# Antibody contacts with small nuclear ribonucleoprotein G

The target is small nuclear ribonucleoprotein G from Ascomycota.

Target sequence: MAPAQPELKKYLDKRLFVQLNGSRQVVGVLRGYDVFLNIVLDEAFEEKDGGQKVPLGMVAIRGNSVVMLEALERIGGDDRR

Starting antibody Fv, numbered sequentially along each chain: VH: QVKLVESGGGVVQPGRSLRLSCEASGFTFSSYSMHWVRQAPGKGLEWVAVIWSDGSQKYYADSVKGRFTISRDNSKNTVFMQMDSLRAEDTAVYYCHRFRFKGQGVDYYWGQGTLVTVSS VL: DIQMTQSPSTLSASVGDRVTITCRASQSIVWLLAWYQQKAGKAPKLLIYKADSLESGVPSRFSGSGSETDFTLTISSLQPDDVATYYCQQLVRTPRTFGQGTKVEIK

The predicted pose of the binder on its target:
Amino acid sequence: MAPAQPELKKYLDKRLFVQLNGSRQVVGVLRGYDVFLNIVLDEAFEEKDGGQKVPLGMVAIRGNSVVMLEALERIGGDDRR
Amino acid sequence: QVKLVESGGGVVQPGRSLRLSCEASGFTFSSYSMHWVRQAPGKGLEWVAVIWSDGSQKYYADSVKGRFTISRDNSKNTVFMQMDSLRAEDTAVYYCHRFRFKGQGVDYYWGQGTLVTVSS
Amino acid sequence: DIQMTQSPSTLSASVGDRVTITCRASQSIVWLLAWYQQKAGKAPKLLIYKADSLESGVPSRFSGSGSETDFTLTISSLQPDDVATYYCQQLVRTPRTFGQGTKVEIK
């Protein structure tokens, strides 16, 4: 738990790409988290295969569903919104 | 100090239009989604609409879809709601509202509201 | 849309009584639930967020519990200042629906 746990504080207010279980992908701004690594994204999209974006608004994601987190500000592409 | 001040309410006949404004101050307005929530006299709260911080996405309650349009001008720190084809059941106090989780806590504020009365 | 059902609609109790208000969601909202207090003529005041987290400045006699679909607001010892209408709201998706409200009165 503790040594492998990502440090979420540094990602607050950053646009993140979140890879979920089941090949689901969500992009949104990190606004909160709890001690179980459940996270709250705001202004979020689910990204479907083929590049389709489905707006979600504010979404809670269970920590155990998260495969990977990545700050999109390093990747670019859609940072101008 | 955070403030949200609604204006533009009044008495109108059914079928007419009204435009609400909400001026914000005391925070970085352009970083917040903004919401409208209404309350009919003697009734409960009803969420009405949201606009994302950059204005790119807008969502509406089914009761107002197609008749109400939310918009914003980030240069004026103002959110608007254009209300067309007003009905008696739209009579309510309309609150401008922001709500955001902030780490382990929350960051929220309600305006004082503006009254819209739709009657013959 | 997620429907939020509160019960009871009206609750009358004596000062010092334990008061329980329930809120049920038509589908899971995990823990994305807020409780508000509204006094006549005023905007709502946030009491509880994330189902069980007490907002700053709210008396400790208020508490929240529950997850997924079934949630409870408890006032451990009702005070005259607690006369108000209480609302739950789900925050998981638009429309961010409210419960119908529970009016709490002193006998």
């Amino acid at each position: 738990m503790a040594p492998a746990q990502p440090e979420l504080k540094k990602y607050l207010d950053k646009r993140l790409f979140v890879q979920l279980n089941g090949s689901r992908q969500v992009v949104g701004v990190l606004r909160g988290y709890d001690v179980f690594l459940n996270i709250v994204l705001d202004e979020a999209f689910e990204e479907k295969d083929g590049g389709q974006k489905v707006p979600l608004g504010m979404v809670a994601i269970r920590g155990n569903s998260v495969v990977m987190l990545e700050a999109l500000e390093r990747i670019g592409g859609d940072d101008r919104r | 100090q955070v403030k949200l001040v609604e204006s533009g309410g009044g008495v109108v006949q059914p079928g007419r239009s009204l435009r609400l404004s909400c001026e914000a101050s005391g925070f970085t307005f352009s970083s917040y989604s903004m919401h409208w929530v209404r309350q009919a006299p003697g009734k409960g709260l009803e969420w009405v609409a949201v606009i994302w911080s950059d204005g790119s996405q807008k969502y509406y309650a089914d009761s107002v879809k197609g008749r109400f349009t939310i918009s914003r001008d980030n240069s004026k720190n103002t959110v608007f709601m254009q209300m067309d084809s007003l009905r008696a059941e739209d009579t309510a106090v309309y609150y401008c509202h922001r709500f955001r989780f902030k780490g382990q806590g929350v960051d929220y504020y309600w305006g004082q509201g503006t009254l819209v009365t739709v009657s013959s | 849309d997620i429907q939020m059902t509160q019960s009871p609609s009206t609750l009358s109790a004596s000062v010092g009584d334990r008061v329980t208000i329930t809120c049920r969601a038509s589908q899971s909202i995990v823990w994305l639930l807020a409780w508000y207090q509204q006094k006549a003529g005023k905007a709502p005041k946030l009491l509880i967020y994330k189902a069980d987290s007490l907002e700053s400045g709210v008396p400790s006699r208020f508490s929240g519990s529950g997850s997924e679909t079934d949630f409870t607001l408890t006032i451990s010892s009702l005070q005259p200042d607690d006369v108000a209408t209480y609302y739950c709201q789900q925050l998981v998706r638009t429309p961010r629906t409210f419960g119908q409200g529970t009016k709490v009165e002193i006998k």

All structures and outcomes described here are computed predictions, and no affinity has been measured.

## The regions around target Glu43, Met58 and Arg62

Once arginine in place of heavy-chain Ser53 (CDR-H2) and leucine in place of light-chain Ser28 (CDR-L1) are in the sequence, predicted affinity is lower than that of the starting antibody, which remains the current lead. Ser53 hydrogen-bonds to target Glu43 through backbone and side chain, while Ser28 only grazes target Arg62. The new design cannot be placed reliably, so the cause is unresolved.

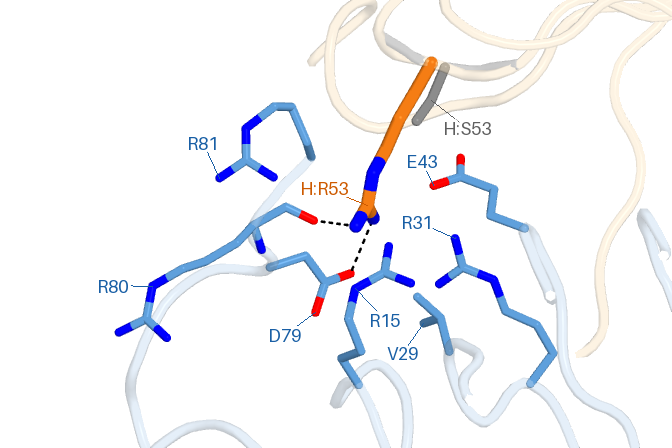
Arginine in place of heavy-chain Ser53 near target Arg15, Arg31 and Glu43, with the old side chain gray, the new one orange and target residues blue. The close-ups each come from a single predicted structure, whose polar contacts are dashed; some don't hold up in repeat predictions, and the text doesn't count them.

The design with serine in place of light-chain Val92 (CDR-L3) is predicted to bind better and becomes the current lead. Either residue only brushes target Met58 and Val59. An unfavorable approach of heavy-chain Asp54 to target Glu43 disappears elsewhere, but the local contacts do not explain the gain.

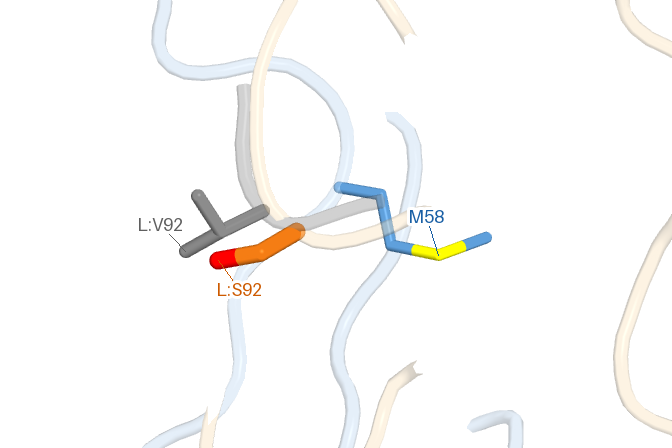
Serine in place of light-chain Val92, with target Met58.

With glutamate in place of light-chain Val30 (CDR-L1) and asparagine in place of light-chain Lys50 (CDR-L2), the computed consequence is strengthened binding, and both changes join the current lead. Val30 rests against target Ala60, whereas glutamate lies against the oppositely charged Arg62. Asn50 gives up the lysine's faint contact with target Tyr33, and heavy-chain Arg100 no longer crowds target Arg31. Better charge matching is a plausible cause, though neither change is isolated.

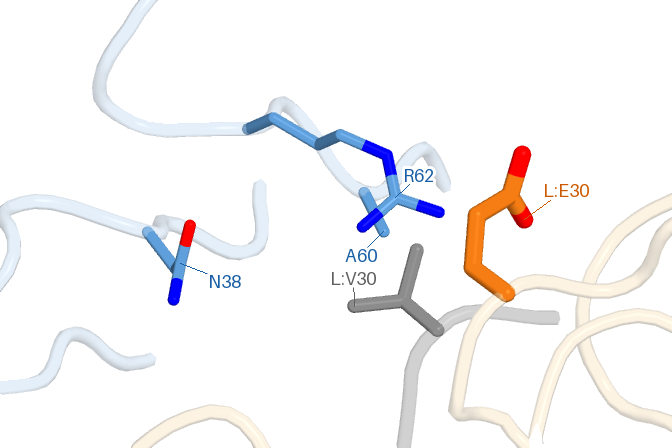
Glutamate in place of light-chain Val30, with target Asn38, Ala60 and Arg62.

## Heavy-chain loops and their light-chain neighbors

When arginine in place of heavy-chain Ser31 and proline in place of heavy-chain Ser33 (both CDR-H1) enter the current lead, predicted binding declines, and neither is retained. Position 31 keeps its backbone hydrogen bond to target Arg31. Proline touches target Asp42 and Glu43 but, having neither a hydroxyl nor a backbone NH, cannot reproduce the serine's hydrogen bonds to Glu43. That loss probably contributes.

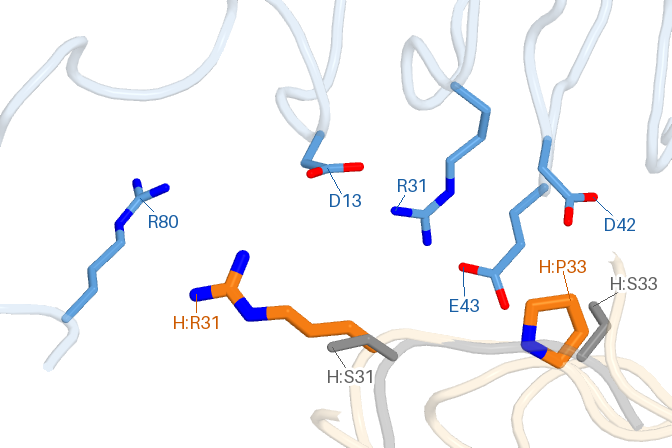
Arginine in place of heavy-chain Ser31 and proline in place of Ser33, with target Arg31, Asp42 and Glu43.

Glutamate in place of heavy-chain Gln104 (CDR-H3), together with leucine in place of light-chain Glu30, is predicted to be strongly unfavorable for binding. Gln104 lies against target Asp34, where an acid could be repelled, and leucine removes the negative charge beside target Arg62. Both explanations are conjectural, since no dependable model of this complex emerges.

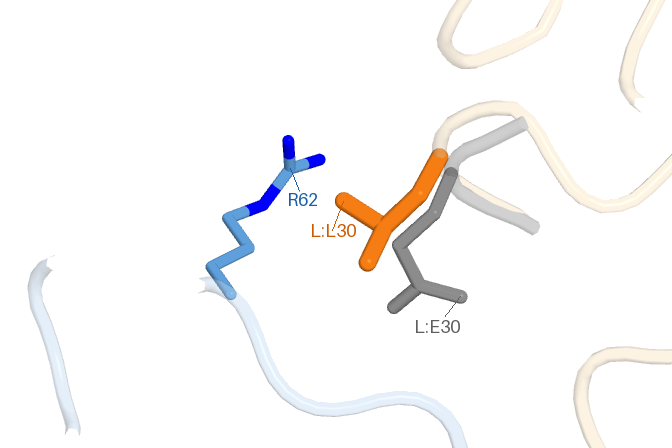
Leucine in place of light-chain Glu30 near target Arg62, with the variant laid onto the earlier design's pose.

Once tyrosine in place of heavy-chain Ser53 and serine in place of heavy-chain Gln104 are present, expected affinity is much lower. The changes put at risk the hydrogen bonds to target Glu43 and the contact with target Asp34, respectively. The binding geometry is too uncertain to show which matters.

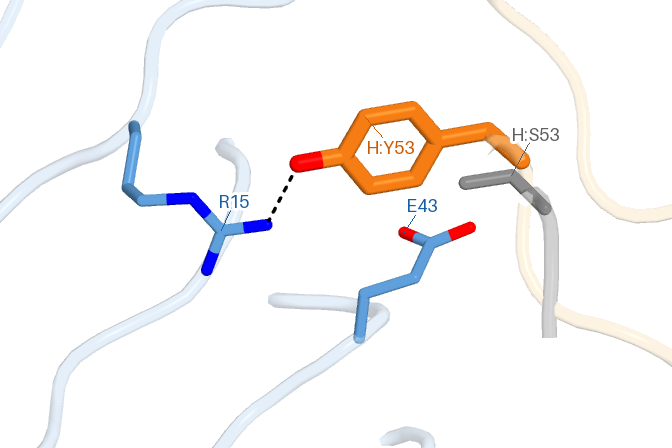
Tyrosine in place of heavy-chain Ser53, with target Arg15 and Glu43.

The design with glycine in place of heavy-chain Ser33 and aspartate in place of heavy-chain Ser53 is predicted to bind far worse and is dropped. Both serines donate hydrogen bonds to target Glu43. Glycine has no side chain to offer, and aspartate would bring a like charge close to the glutamate, although the position of this design on the target is unresolved.

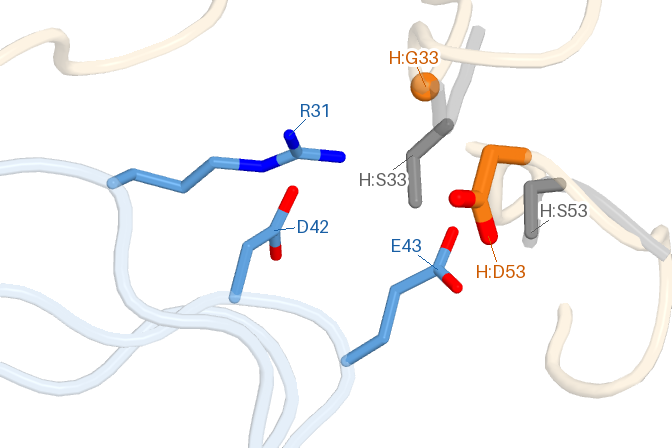
Glycine in place of heavy-chain Ser33 and aspartate in place of Ser53 near target Asp42 and Glu43, with the variant laid onto the earlier design's pose.

For glycine in place of light-chain Ala51 (CDR-L2) and serine in place of light-chain Pro95 (CDR-L3), the modelled consequence is stronger binding, and both are carried into the current lead. Neither position holds a steady contact with the target, before or after. In CDR-H3, however, heavy-chain Gly103 gains backbone hydrogen bonds with the strand bearing target Arg31 and Tyr33, and Gln104 bonds to Gln5 in the target's helix. Meanwhile heavy-chain Tyr59 eases away from target Pro55, and Phe99 from target Asp42 and Met58. Added loop flexibility may let the antibody settle differently, an indirect effect that cannot be assigned to either change.

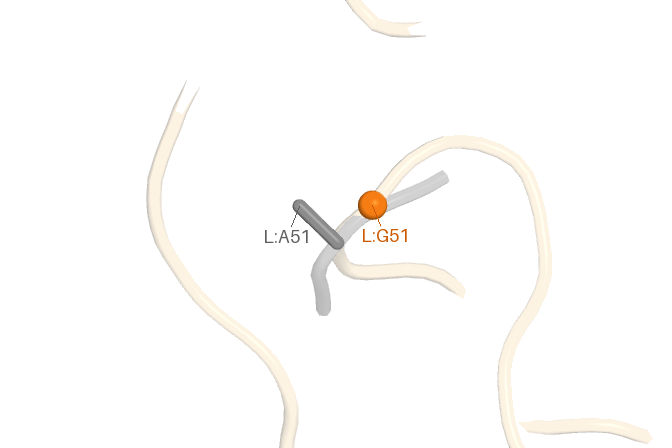
Glycine in place of light-chain Ala51, with no target residue close enough to be drawn.

When glutamine in place of heavy-chain Trp52 and methionine in place of heavy-chain Ser53 are introduced into CDR-H2, predicted binding falls steeply. The tryptophan ring covers target Glu43, Phe45 and Gly57, and the serine hydrogen-bonds to Glu43. Removing both the broad ring and the hydroxyl plausibly undermines this region, but no trustworthy pose is available to confirm it.

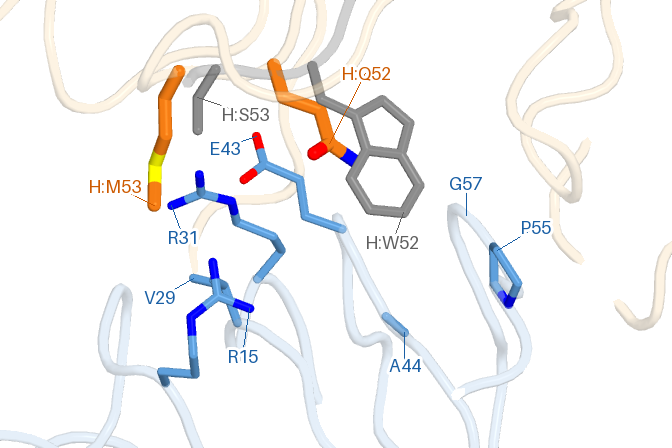
Glutamine in place of heavy-chain Trp52 and methionine in place of Ser53, with target Glu43, Ala44, Pro55 and Gly57.

## The strands bearing target Arg31 and Met58

Arginine in place of heavy-chain Tyr32 (CDR-H1) is computed to be highly unfavorable for binding. Tyrosine lies against target Arg31, a pairing that suits an aromatic ring. Arginine keeps the contact and adds a salt bridge to target Asp13, but it sets a positive charge beside Arg31, and the bond from heavy-chain Gln104 to target Gln5 is lost. These costs appear to outweigh the new salt bridge.

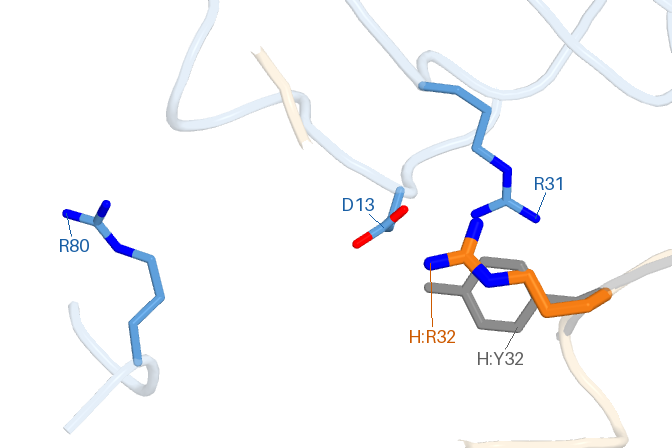
Arginine in place of heavy-chain Tyr32, with target Asp13, Arg31 and Arg80.

Once the sequence carries methionine in place of heavy-chain Lys102 (CDR-H3) and isoleucine in place of light-chain Leu91 (CDR-L3), predicted affinity is lower. Lysine skims target Leu12 and Arg31, and methionine only the latter. Isoleucine meets target Met58 more fully than leucine does, and light-chain Leu32 gains contact with target Val59. The contacts offer no clear reason for the decline.

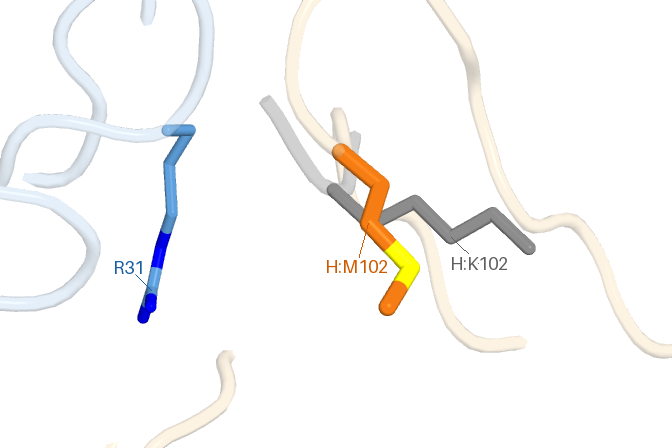
Methionine in place of heavy-chain Lys102, with target Arg31.

The design with phenylalanine in place of light-chain Leu91 and aspartate in place of light-chain Arg93 (both CDR-L3) is expected to bind much worse and is set aside. Phenylalanine presses against target Met58, but position 93 loses its backbone hydrogen bond to that residue and leaves the interface. The CDR-H3 bonds to target Arg31, Tyr33 and Gln5 also vanish, suggesting a disturbance that spreads to the heavy chain.

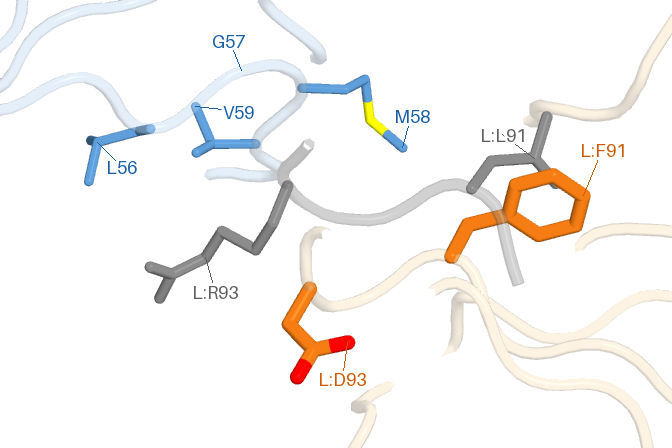
Phenylalanine in place of light-chain Leu91 and aspartate in place of Arg93, with target Leu56, Gly57, Met58 and Val59.

With leucine in place of light-chain Glu30 and methionine in place of light-chain Arg93, the predicted consequence is greatly weakened binding. In the current lead, Glu30 touches target Ala60 and forms a salt bridge with Arg62. Leucine contacts target Asn38 and Arg62 but cannot pair charges. Met93 loses the backbone bond to target Met58, and heavy-chain Gly103 loses its strand pairing. New contacts from light-chain Ser28 and Trp31 apparently fail to compensate.

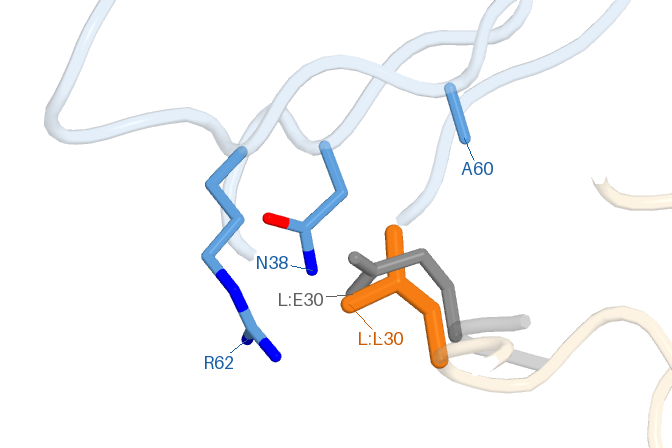
Leucine in place of light-chain Glu30 with target Asn38, Ala60 and Arg62, the old binder being laid onto the new pose.

When serine in place of heavy-chain Trp52 and asparagine in place of light-chain Arg93 are introduced, modelled binding declines sharply. Serine still reaches target Glu43 but leaves Phe45 and Gly57 uncovered, and heavy-chain Asp54 again approaches the like-charged Glu43. Asparagine, too, fails to keep the backbone bond to target Met58. The Arg93 side chain may help position that backbone, although it is never changed alone.

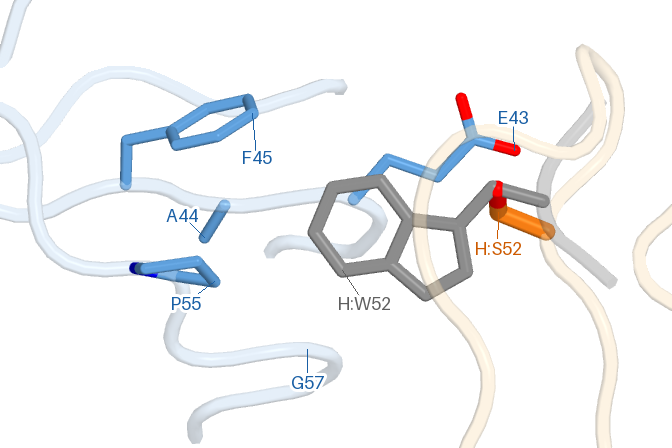
Serine in place of heavy-chain Trp52, with target Glu43, Phe45, Pro55 and Gly57.

## The surface from target Pro55 to Arg62, and the Glu43 loop

Tyrosine in place of light-chain Glu30 is predicted to be very unfavorable for binding. It preserves contact with target Ala60 but forfeits the salt bridge to Arg62. CDR-H3 also loosens from target Tyr33 and Gln5, despite a new salt bridge between heavy-chain Arg100 and target Asp13. This single change, consistent with both leucine designs, suggests that the negative charge at position 30 matters.

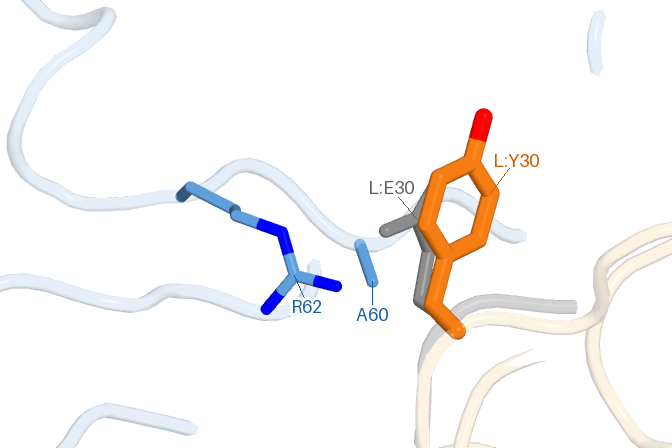
Tyrosine in place of light-chain Glu30, with target Ala60 and Arg62.

Once serine in place of heavy-chain Tyr59 (CDR-H2) and isoleucine in place of light-chain Leu32 (CDR-L1) are included, computed affinity is lower. Serine surrenders a marginal contact with target Pro55, which heavy-chain Trp52 takes up. Leu32 spans target Val40, Met58 and Ala60, whereas isoleucine misses Val40, as now does light-chain Trp31. Branching closer to the backbone may fit this nonpolar patch less well.

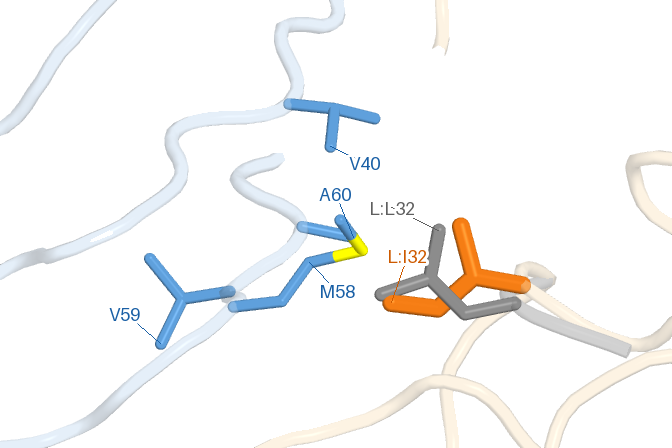
Isoleucine in place of light-chain Leu32, with target Val40, Met58, Val59 and Ala60.

The design with glutamate in place of light-chain Leu32 and histidine in place of light-chain Thr94 (CDR-L3) is predicted to bind far worse and is discarded. Thr94 only grazes target Leu56 and Gly57. Burying a carboxylate against the nonpolar patch seems the likelier cause, but the complex is too uncertain to inspect.

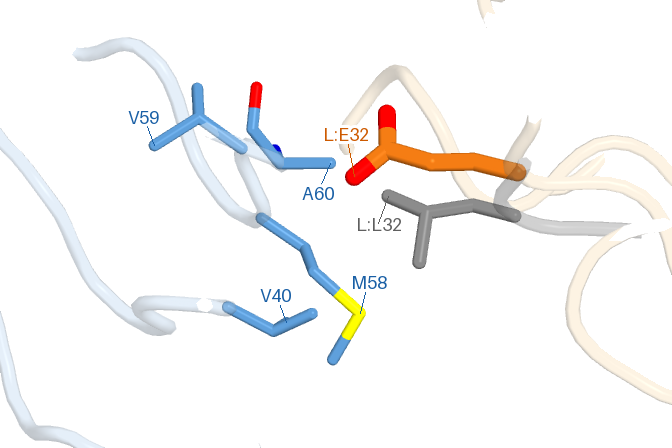
Glutamate in place of light-chain Leu32 near target Val40, Met58 and Ala60, with the variant laid onto the earlier design's pose.

For histidine in place of heavy-chain Ser53, the predicted consequence is roughly preserved binding, and the current lead stands. Histidine keeps the backbone and side-chain hydrogen bonds to target Glu43 and adds ring contact. Possibly offsetting this, heavy-chain Ser31 and Tyr32 disengage from target Arg31, Arg100 crowds it, and the bond to target Gln5 is lost. Size alone therefore seems unlikely to explain the earlier results at position 53.

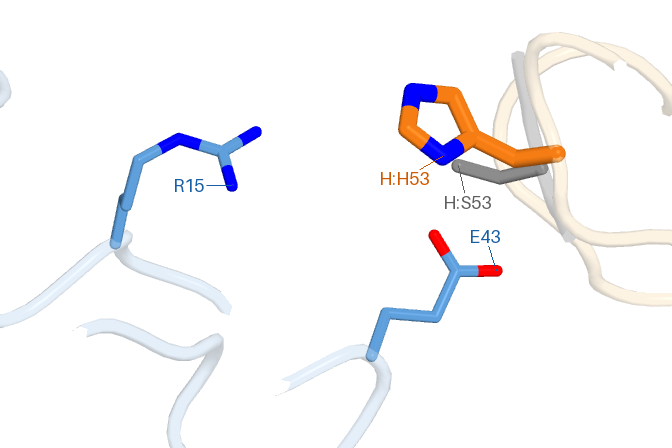
Histidine in place of heavy-chain Ser53, with target Arg15 and Glu43.

## The interface as a whole

The best design carries light-chain Glu30, Asn50, Gly51, Ser92 and Ser95 with an unchanged heavy chain. Its interface is modelled with confidence, and it is predicted to bind far better than the starting antibody.

Final sequence: VH: QVKLVESGGGVVQPGRSLRLSCEASGFTFSSYSMHWVRQAPGKGLEWVAVIWSDGSQKYYADSVKGRFTISRDNSKNTVFMQMDSLRAEDTAVYYCHRFRFKGQGVDYYWGQGTLVTVSS VL: DIQMTQSPSTLSASVGDRVTITCRASQSIEWLLAWYQQKAGKAPKLLIYNGDSLESGVPSRFSGSGSETDFTLTISSLQPDDVATYYCQQLSRTSRTFGQGTKVEIK

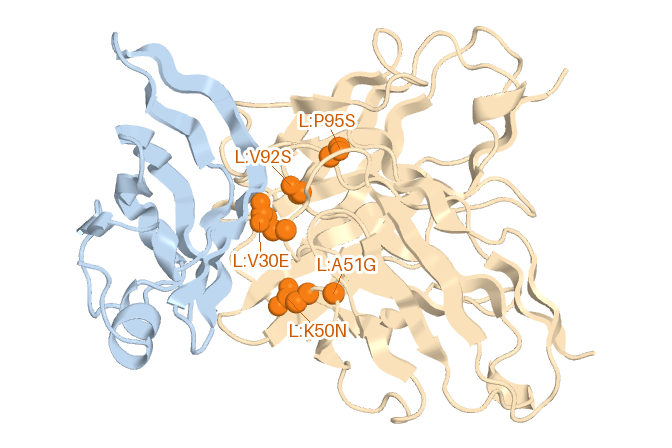
The whole final complex, with the target pale blue, the binder pale orange and side chains that differ from the start as orange spheres.

The predictions favor a nonpolar center, with light-chain Trp31 and Leu32 and heavy-chain Phe101 together covering target Val40, Met58 and Ala60. Beside it, they favor the broad ring of heavy-chain Trp52 over target Phe45 and Gly57, and uncharged hydrogen-bond donors facing target Glu43: serine at heavy-chain position 33, and serine or histidine at 53.

Target Arg62 is best met by acids, here light-chain Glu30 and framework Glu68, while target Asp42 pairs with light-chain Arg96. Target Arg31 suits the aromatic heavy-chain Tyr32. Backbone hydrogen bonds, from heavy-chain Gly103 to target Arg31 and Tyr33 and from light-chain Arg93 to target Met58, appear worth preserving, as does the bond from heavy-chain Gln104 to target Gln5.

The clearest things to avoid are a positive charge at heavy-chain position 32 and loss of the acid at light-chain position 30. Less directly, the predictions argue against charge in the nonpolar center, added acids facing target Glu43 or Asp34, and replacement of heavy-chain Trp52 or light-chain Arg93.